Scientist: The target is guanylate kinase from Pasteurellaceae, possibly just one domain of it: MKTIFILPPSREELKKRLVGRGQDSEETIAKRMAEAKSEISHYSEFDYVIVNDDFQQALSELKAILTAERLKLASQEIRHKALIEQLLAK

The starting nanobody, numbered sequentially along its chain, is: QVQLVESGGGLVQAGGSLRLSCAASGRTDSIGMMGWFRQAPGKEREIVGAIDWSGGSAYYADSVRGRVTISRDYAQNTVYLQMNSLKPEDTAVYYCAASGVEIKGIIIYEEAFEYWGQGTQVTVSS

Predicted starting complex, target first:
């Protein structure tokens, strides 16, 4: 099983997304920022990292990873066992 | 393949609580993450929250933060959505979904979820 970390494109974008629409206190926002930084500090434990600057590009990158994982030999041998046996017969 | 079956939906009064369940079966060893989504009539489907299958770390959308908790029963391959302080705007069909990858980040893409349940209706009366 593969792991993916999706990062915000900047500290400013991180804060903007954590503030949201609410009327959260400055203390609550600071707590969320600290939690986010703690999560981000584990980035090197992940198999893949995507920076979500442009939504469509980040989505395309995510889809590429998912497709690549599905195309691995071990997976494809199972998925296409009948075809491979047919092609190797006679 | 992974099959997902939601249960626990129904009618509840505003201010009340409801717990949804999602039982996973099939190739559950291929699951990296489970999520809850909802779709109100005439609106786009939106994430409610997600939980890592192995670590139990959870993400929650702002609209429900502080009012919901996602948990997992490791023995039964079941994920729960506990909803408290329910509001009429929480009325929707709730979907359970699973991904073959584990994703961390502020934004969790719906497109990462390959397997979906049929949905369960939650109606919150005023």
């Amino acid at each position: 099983m593969k792991t993916i970390f999706i990062l915000p494109p900047s500290r400013e974008e991180l804060k903007k997304r954590l503030v949201g629409r609410g009327q959260d206190s400055e203390e609550t926002i600071a707590k969320r920022m600290a939690e986010a930084k703690s999560e981000i500090s584990h980035y090197s434990e992940f198999d893949y990292v995507i920076v979500n600057d442009d939504f469509q590009q980040a989505l395309s990158e995510l889809k590429a990873i998912l497709t690549a994982e599905r195309l691995k030999l071990a997976s494809q041998e199972i998925r296409h066992k009948a075809l491979i046996e047919q092609l190797l017969a006679k | 393949q992974v099959q997902l079956v939601e249960s626990g939906g129904g009618l509840v009064q505003a201010g009340g609580s409801l717990r949804l369940s999602c039982a996973a079966s099939g190739r559950t060893d291929s699951i990296g993450m489970m999520g809850w989504f909802r779709q109100a009539p005439g609106k786009e489907r939106e994430i409610v929250g997600a939980i890592d299958w192995s670590g139990g770390s959870a993400y929650y959308a702002d609209s429900v933060r502080g009012r919901v908790t996602i948990s997992r029963d490791y023995a039964q391959n079941t994920v729960y959505l506990q909803m408290n302080s329910l509001k009429p705007e929480d009325t929707a069909v709730y979907y359970c979904a699973a991904s073959g990858v584990e994703i961390k980040g502020i934004i969790i893409y719906e497109e990462a979820f390959e397997y979906w349940g049929q949905g369960t209706q939650v109606t919150v009366s005023s």

Colleague: All structures and binding outcomes here are computed predictions, not measurements.

Scientist: Suppose someone swaps in K104F, in the binder's CDR3. Is that an upgrade?

Colleague: No, a predicted downgrade. Both residues make backbone hydrogen bonds with target I4 and I6 and lie against target F5 and F46. The unchanged contacts don't explain the loss.

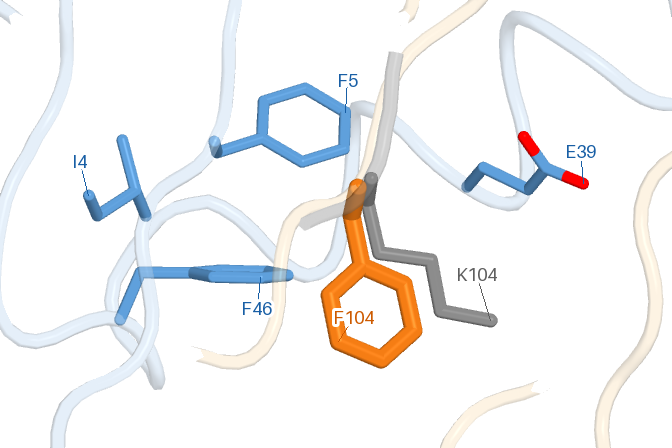
K104F near target I4, F5 and F46, with the old side chain gray, the new one orange and target residues blue. Only one of the repeated predictions is pictured each time, with dashes for its possible hydrogen bonds; the text follows the consensus of the predictions, so the two can differ.

Scientist: Would G100N, also in CDR3, hurt how the binder sticks?

Colleague: No, the prediction shows no real effect. Glycine grazes target M1, and asparagine only adds a brush with K2.

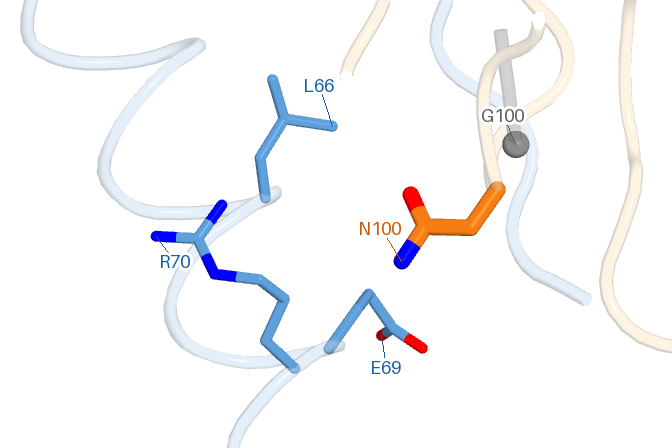
G100N with target L66, E69 and R70.

Scientist: Does the CDR3 variant I106F bind less or more avidly than the parent sequence?

Colleague: More avidly, by prediction. Isoleucine rests on target L14 and R17. Phenylalanine keeps L14, reaches P8, A36 and I40, and hydrogen-bonds to R17 through its backbone. The larger ring probably fills this hydrophobic pocket better. I106F joins the parent sequence.

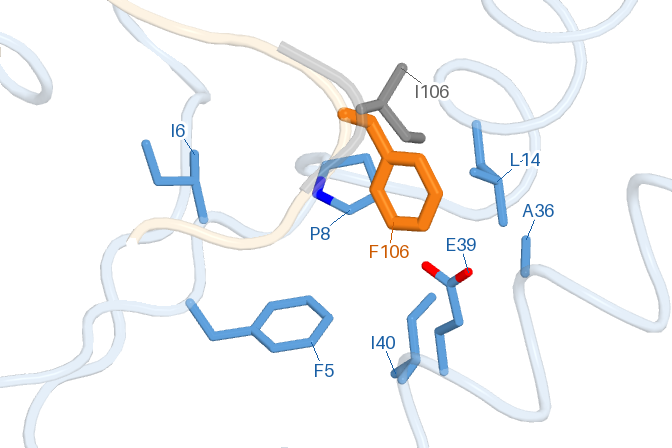
I106F among target P8, L14, A36 and I40.

Scientist: Would V101M, earlier in that loop, be an upgrade?

Colleague: No, more of a wash in the predictions. Valine already covers target K2, I4 and L66. Methionine extends to Y48 and I65 as well, to no evident benefit.

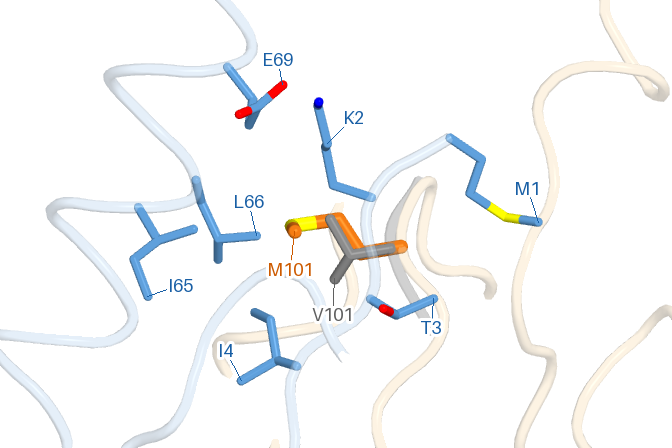
V101M beside target K2, I4, I65 and L66.

Scientist: Would R27K+Y59W, in CDR1 and CDR2, hurt binding?

Colleague: No, little change is expected. Binder R27 skims target I78, and binder Y59 hydrogen-bonds to target R17. Neither replacement keeps a steady contact, so those interactions seem dispensable.

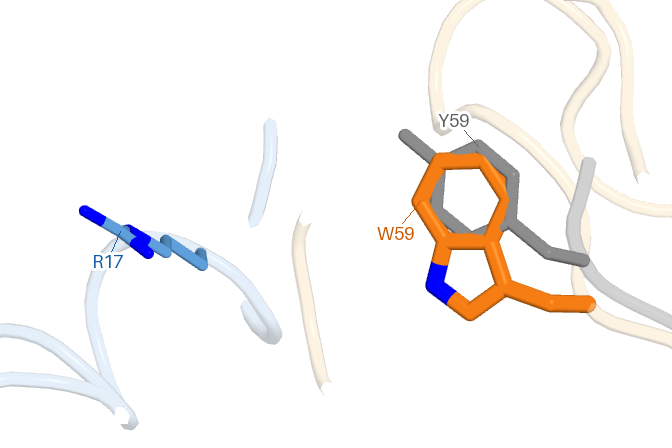
Y59W with target R17.

Scientist: Back in CDR3, does I107G bind less or more avidly?

Colleague: More avidly, as modelled. Isoleucine leans on target I6, while glycine only brushes I6, R17 and N52. But binder F106 gains backbone hydrogen bonds to target I6 and N52, and binder A112 meets target L62. Shedding the branched side chain may let the loop settle closer. I107G is carried forward.

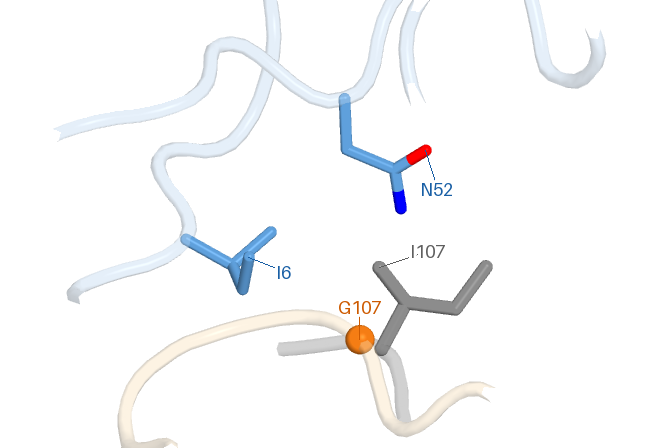
I107G next to target I6 and N52.

Scientist: Suppose we take F106Y. An upgrade?

Colleague: No, a predicted wash. Tyrosine stays against target P8, L14, A36 and I40 and adds a hydrogen bond to E39, but loses packing on F5 and R17. Those changes may cancel.

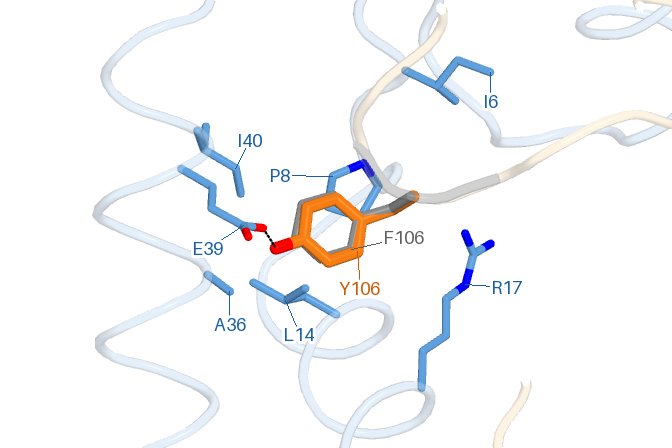
F106Y among target P8, L14, A36, E39 and I40.

Scientist: Would G100S+Y109F, both in CDR3, hurt?

Colleague: No, it's predicted to help, actually. Serine, like glycine, only skims target M1 and K2, now with L66 too. Losing the hydroxyl at binder 109 trades a hydrogen bond to target N52 and packing on I6 for A58 and L59, while F55 and L62 remain. That nonpolar helix face plausibly suits phenylalanine, though neither swap can be credited alone. Both enter the parent sequence.

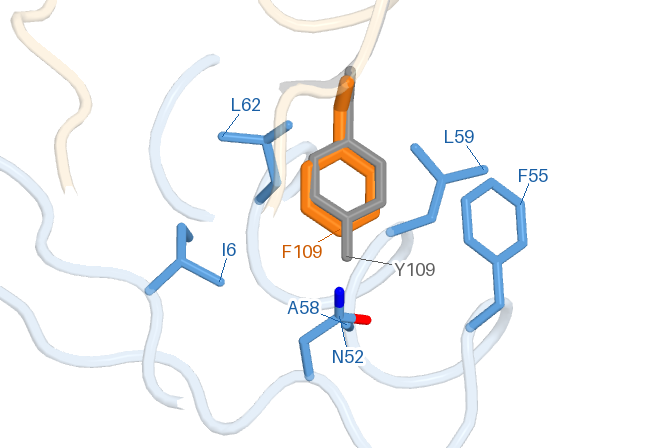
Y109F against target F55, A58, L59 and L62.

Scientist: Does G32V+F106W, pairing CDR1 with CDR3, bind less or more avidly?

Colleague: Far less avidly, the prediction says. Valine presses on target M1, which glycine only grazes. Tryptophan loses target F5 and I40, and binder V101, E102 and E111 lose packing on target K2, M1 and K63, respectively. Either added bulk could be displacing the loop.

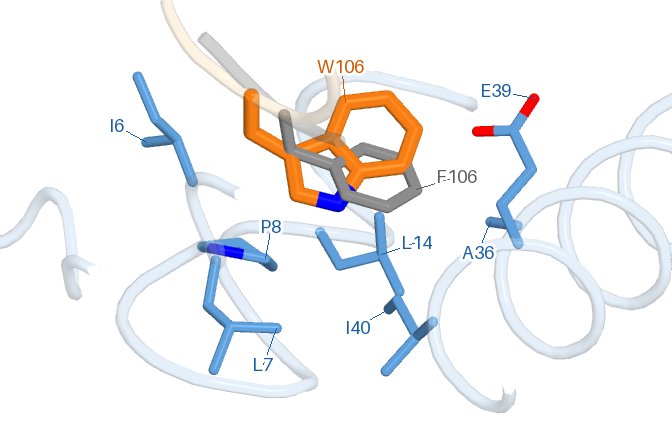
F106W near target P8, L14, A36 and I40.

Scientist: Would I103L+G107S, within CDR3, be an upgrade?

Colleague: No, a computed downgrade. Leucine covers target I4 and I6 just as isoleucine does. Serine rests on I6 and hydrogen-bonds to target N52, while binder F106 loses its backbone bond to N52. That exchange may be unfavorable, but leucine could share the blame.

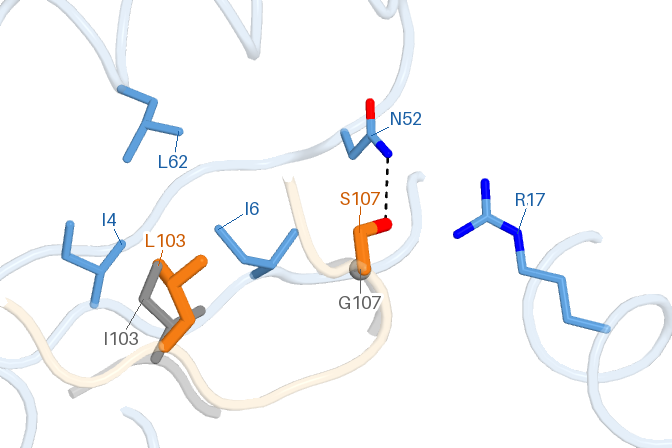
I103L+G107S with target I4, I6 and N52.

Scientist: Would F109W hurt?

Colleague: No, likely no real effect on predicted binding. Tryptophan keeps target F55, A58 and L62, exchanging L59 for I6 and N52. This patch apparently accommodates a larger ring without rewarding it.

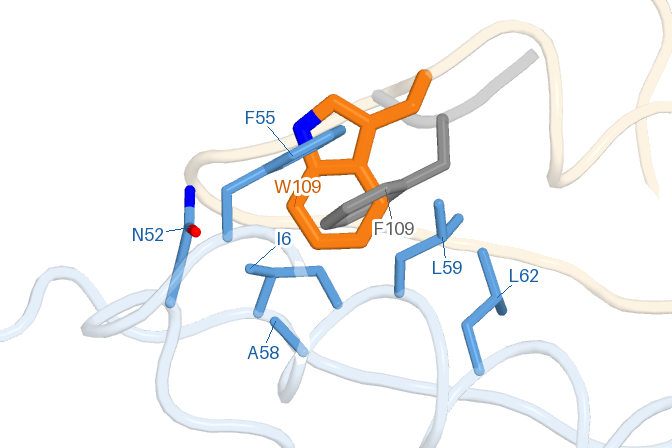
F109W beside target I6, N52, F55, A58 and L62.

Scientist: And F106L+G107D, less or more avidly than the parent sequence?

Colleague: Less avidly, as computed. Leucine reaches only target L14 and L18, giving up the rest of the pocket and the backbone bonds to I6 and N52. Aspartate, unlike glycine, forms a salt bridge with target R17 and a hydrogen bond to N52, which seemingly can't cover the loss.

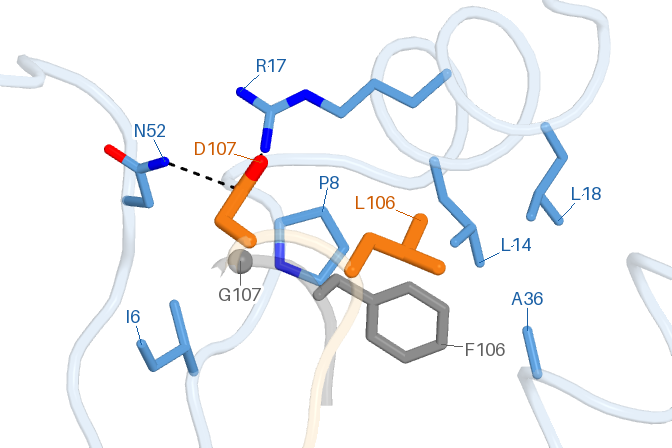
F106L+G107D with target L14, R17, L18 and N52.

Scientist: Suppose someone tries G107K+F109A. Is that an upgrade?

Colleague: No, a large predicted downgrade. Lysine makes only glancing contacts, and brings positive charge near target R17. Alanine keeps target F55 but loses A58, L59 and L62. Binder F106 also shifts from target A36 and I40 toward I6, P9 and R17, losing its bond to N52. Both hydrophobic anchors look disturbed, though the swaps' shares are unclear.

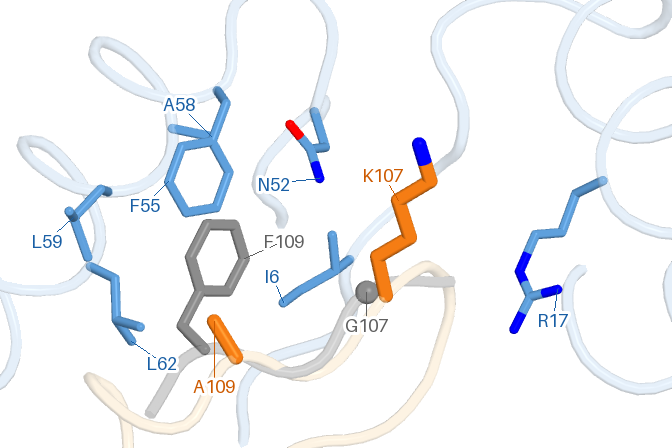
G107K+F109A with target R17, N52, F55, A58, L59 and L62.

Scientist: Would F106L by itself hurt?

Colleague: Yes, it's predicted to hurt badly. Leucine retains target P8, L14 and the backbone bond to I6, but loses F5, A36, I40 and the bond to N52. Binder framework residue R65 also comes near target R32, a like charge. Leucine probably underfills the pocket. The milder loss with G107D suggests aspartate partly compensates in that setting.

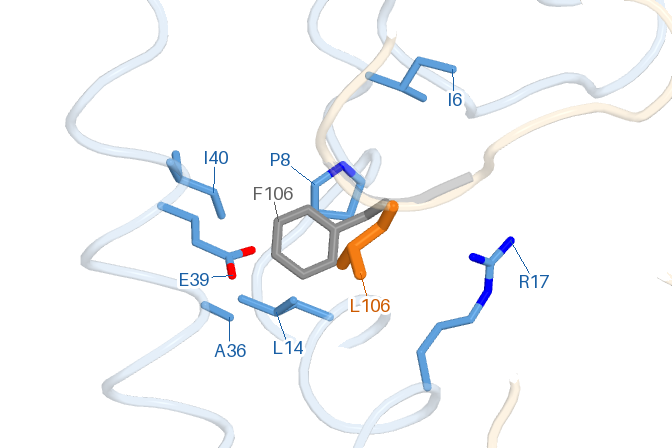
F106L near target P8, L14, A36 and I40.

Scientist: Does K104V+G105E, in CDR3, bind less or more avidly?

Colleague: Far less avidly, by prediction. Valine keeps lysine's contacts and adds target E39. Glutamate lies on target I6, where glycine only skims F5, I6 and E39, and binder F109 loses target L59. Removing a positive charge and adding a negative one near E39 may be costly, as may crowding at binder 105.

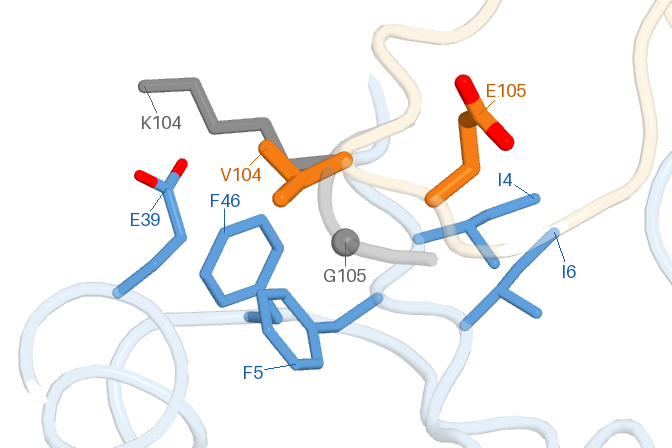
K104V+G105E with target F5, I6, E39 and F46.

Scientist: Would G105L be an upgrade?

Colleague: No, a steep downgrade in the predictions. Leucine only brushes target I6 and E39 and loses glycine's light touch on F5, which explains little. Perhaps the loop needs glycine's small size or backbone freedom here.

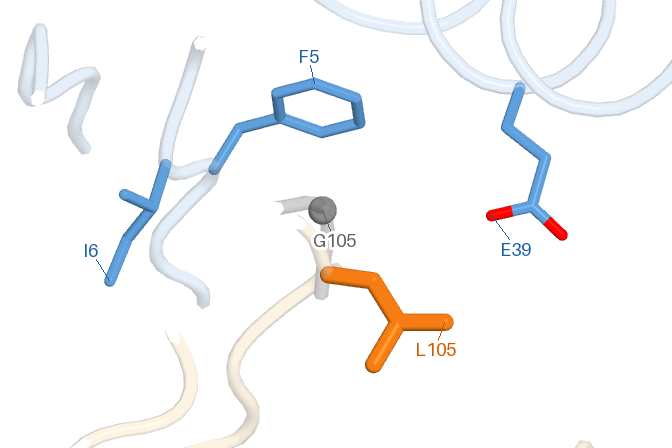
G105L next to target F5, I6 and E39.

Scientist: Which design comes out best overall?

Colleague: The one carrying G100S+I106F+I107G+Y109F, predicted to bind far better than the start, with a confidently modelled interface: QVQLVESGGGLVQAGGSLRLSCAASGRTDSIGMMGWFRQAPGKEREIVGAIDWSGGSAYYADSVRGRVTISRDYAQNTVYLQMNSLKPEDTAVYYCAASSVEIKGFGIFEEAFEYWGQGTQVTVSS

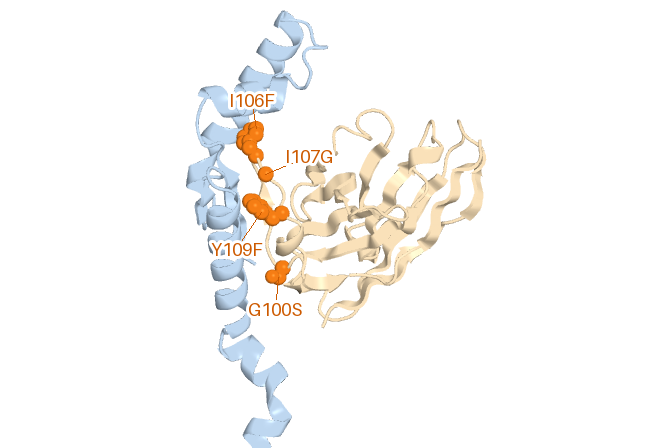
The whole final complex, with the target pale blue, the binder pale orange and side chains that differ from the start as orange spheres.

Scientist: So what does this target want from a binder?

Colleague: The predictions favor a CDR3 that pairs with the target's strand, through backbone bonds from binder E102, K104 and F106 to target K2, I4 and I6. Binder V101 and I103 add hydrophobic packing alongside, and E111 and A112 rest on target L59, K63 and L62.

They also favor aromatic anchors. Binder 106 takes phenylalanine or tyrosine in the pocket of target P8, L14, A36 and I40. Binder 109 takes phenylalanine or tryptophan against target F55, A58 and L62. Around those, keep lysine at 104 and glycine at 105 and 107, while 100 and 101 are more forgiving.

Avoid phenylalanine at binder 104, leucine at 105, and leucine or isoleucine at 106. Tryptophan at 106 and alanine at 109 are suspect too, though each appears only alongside another swap.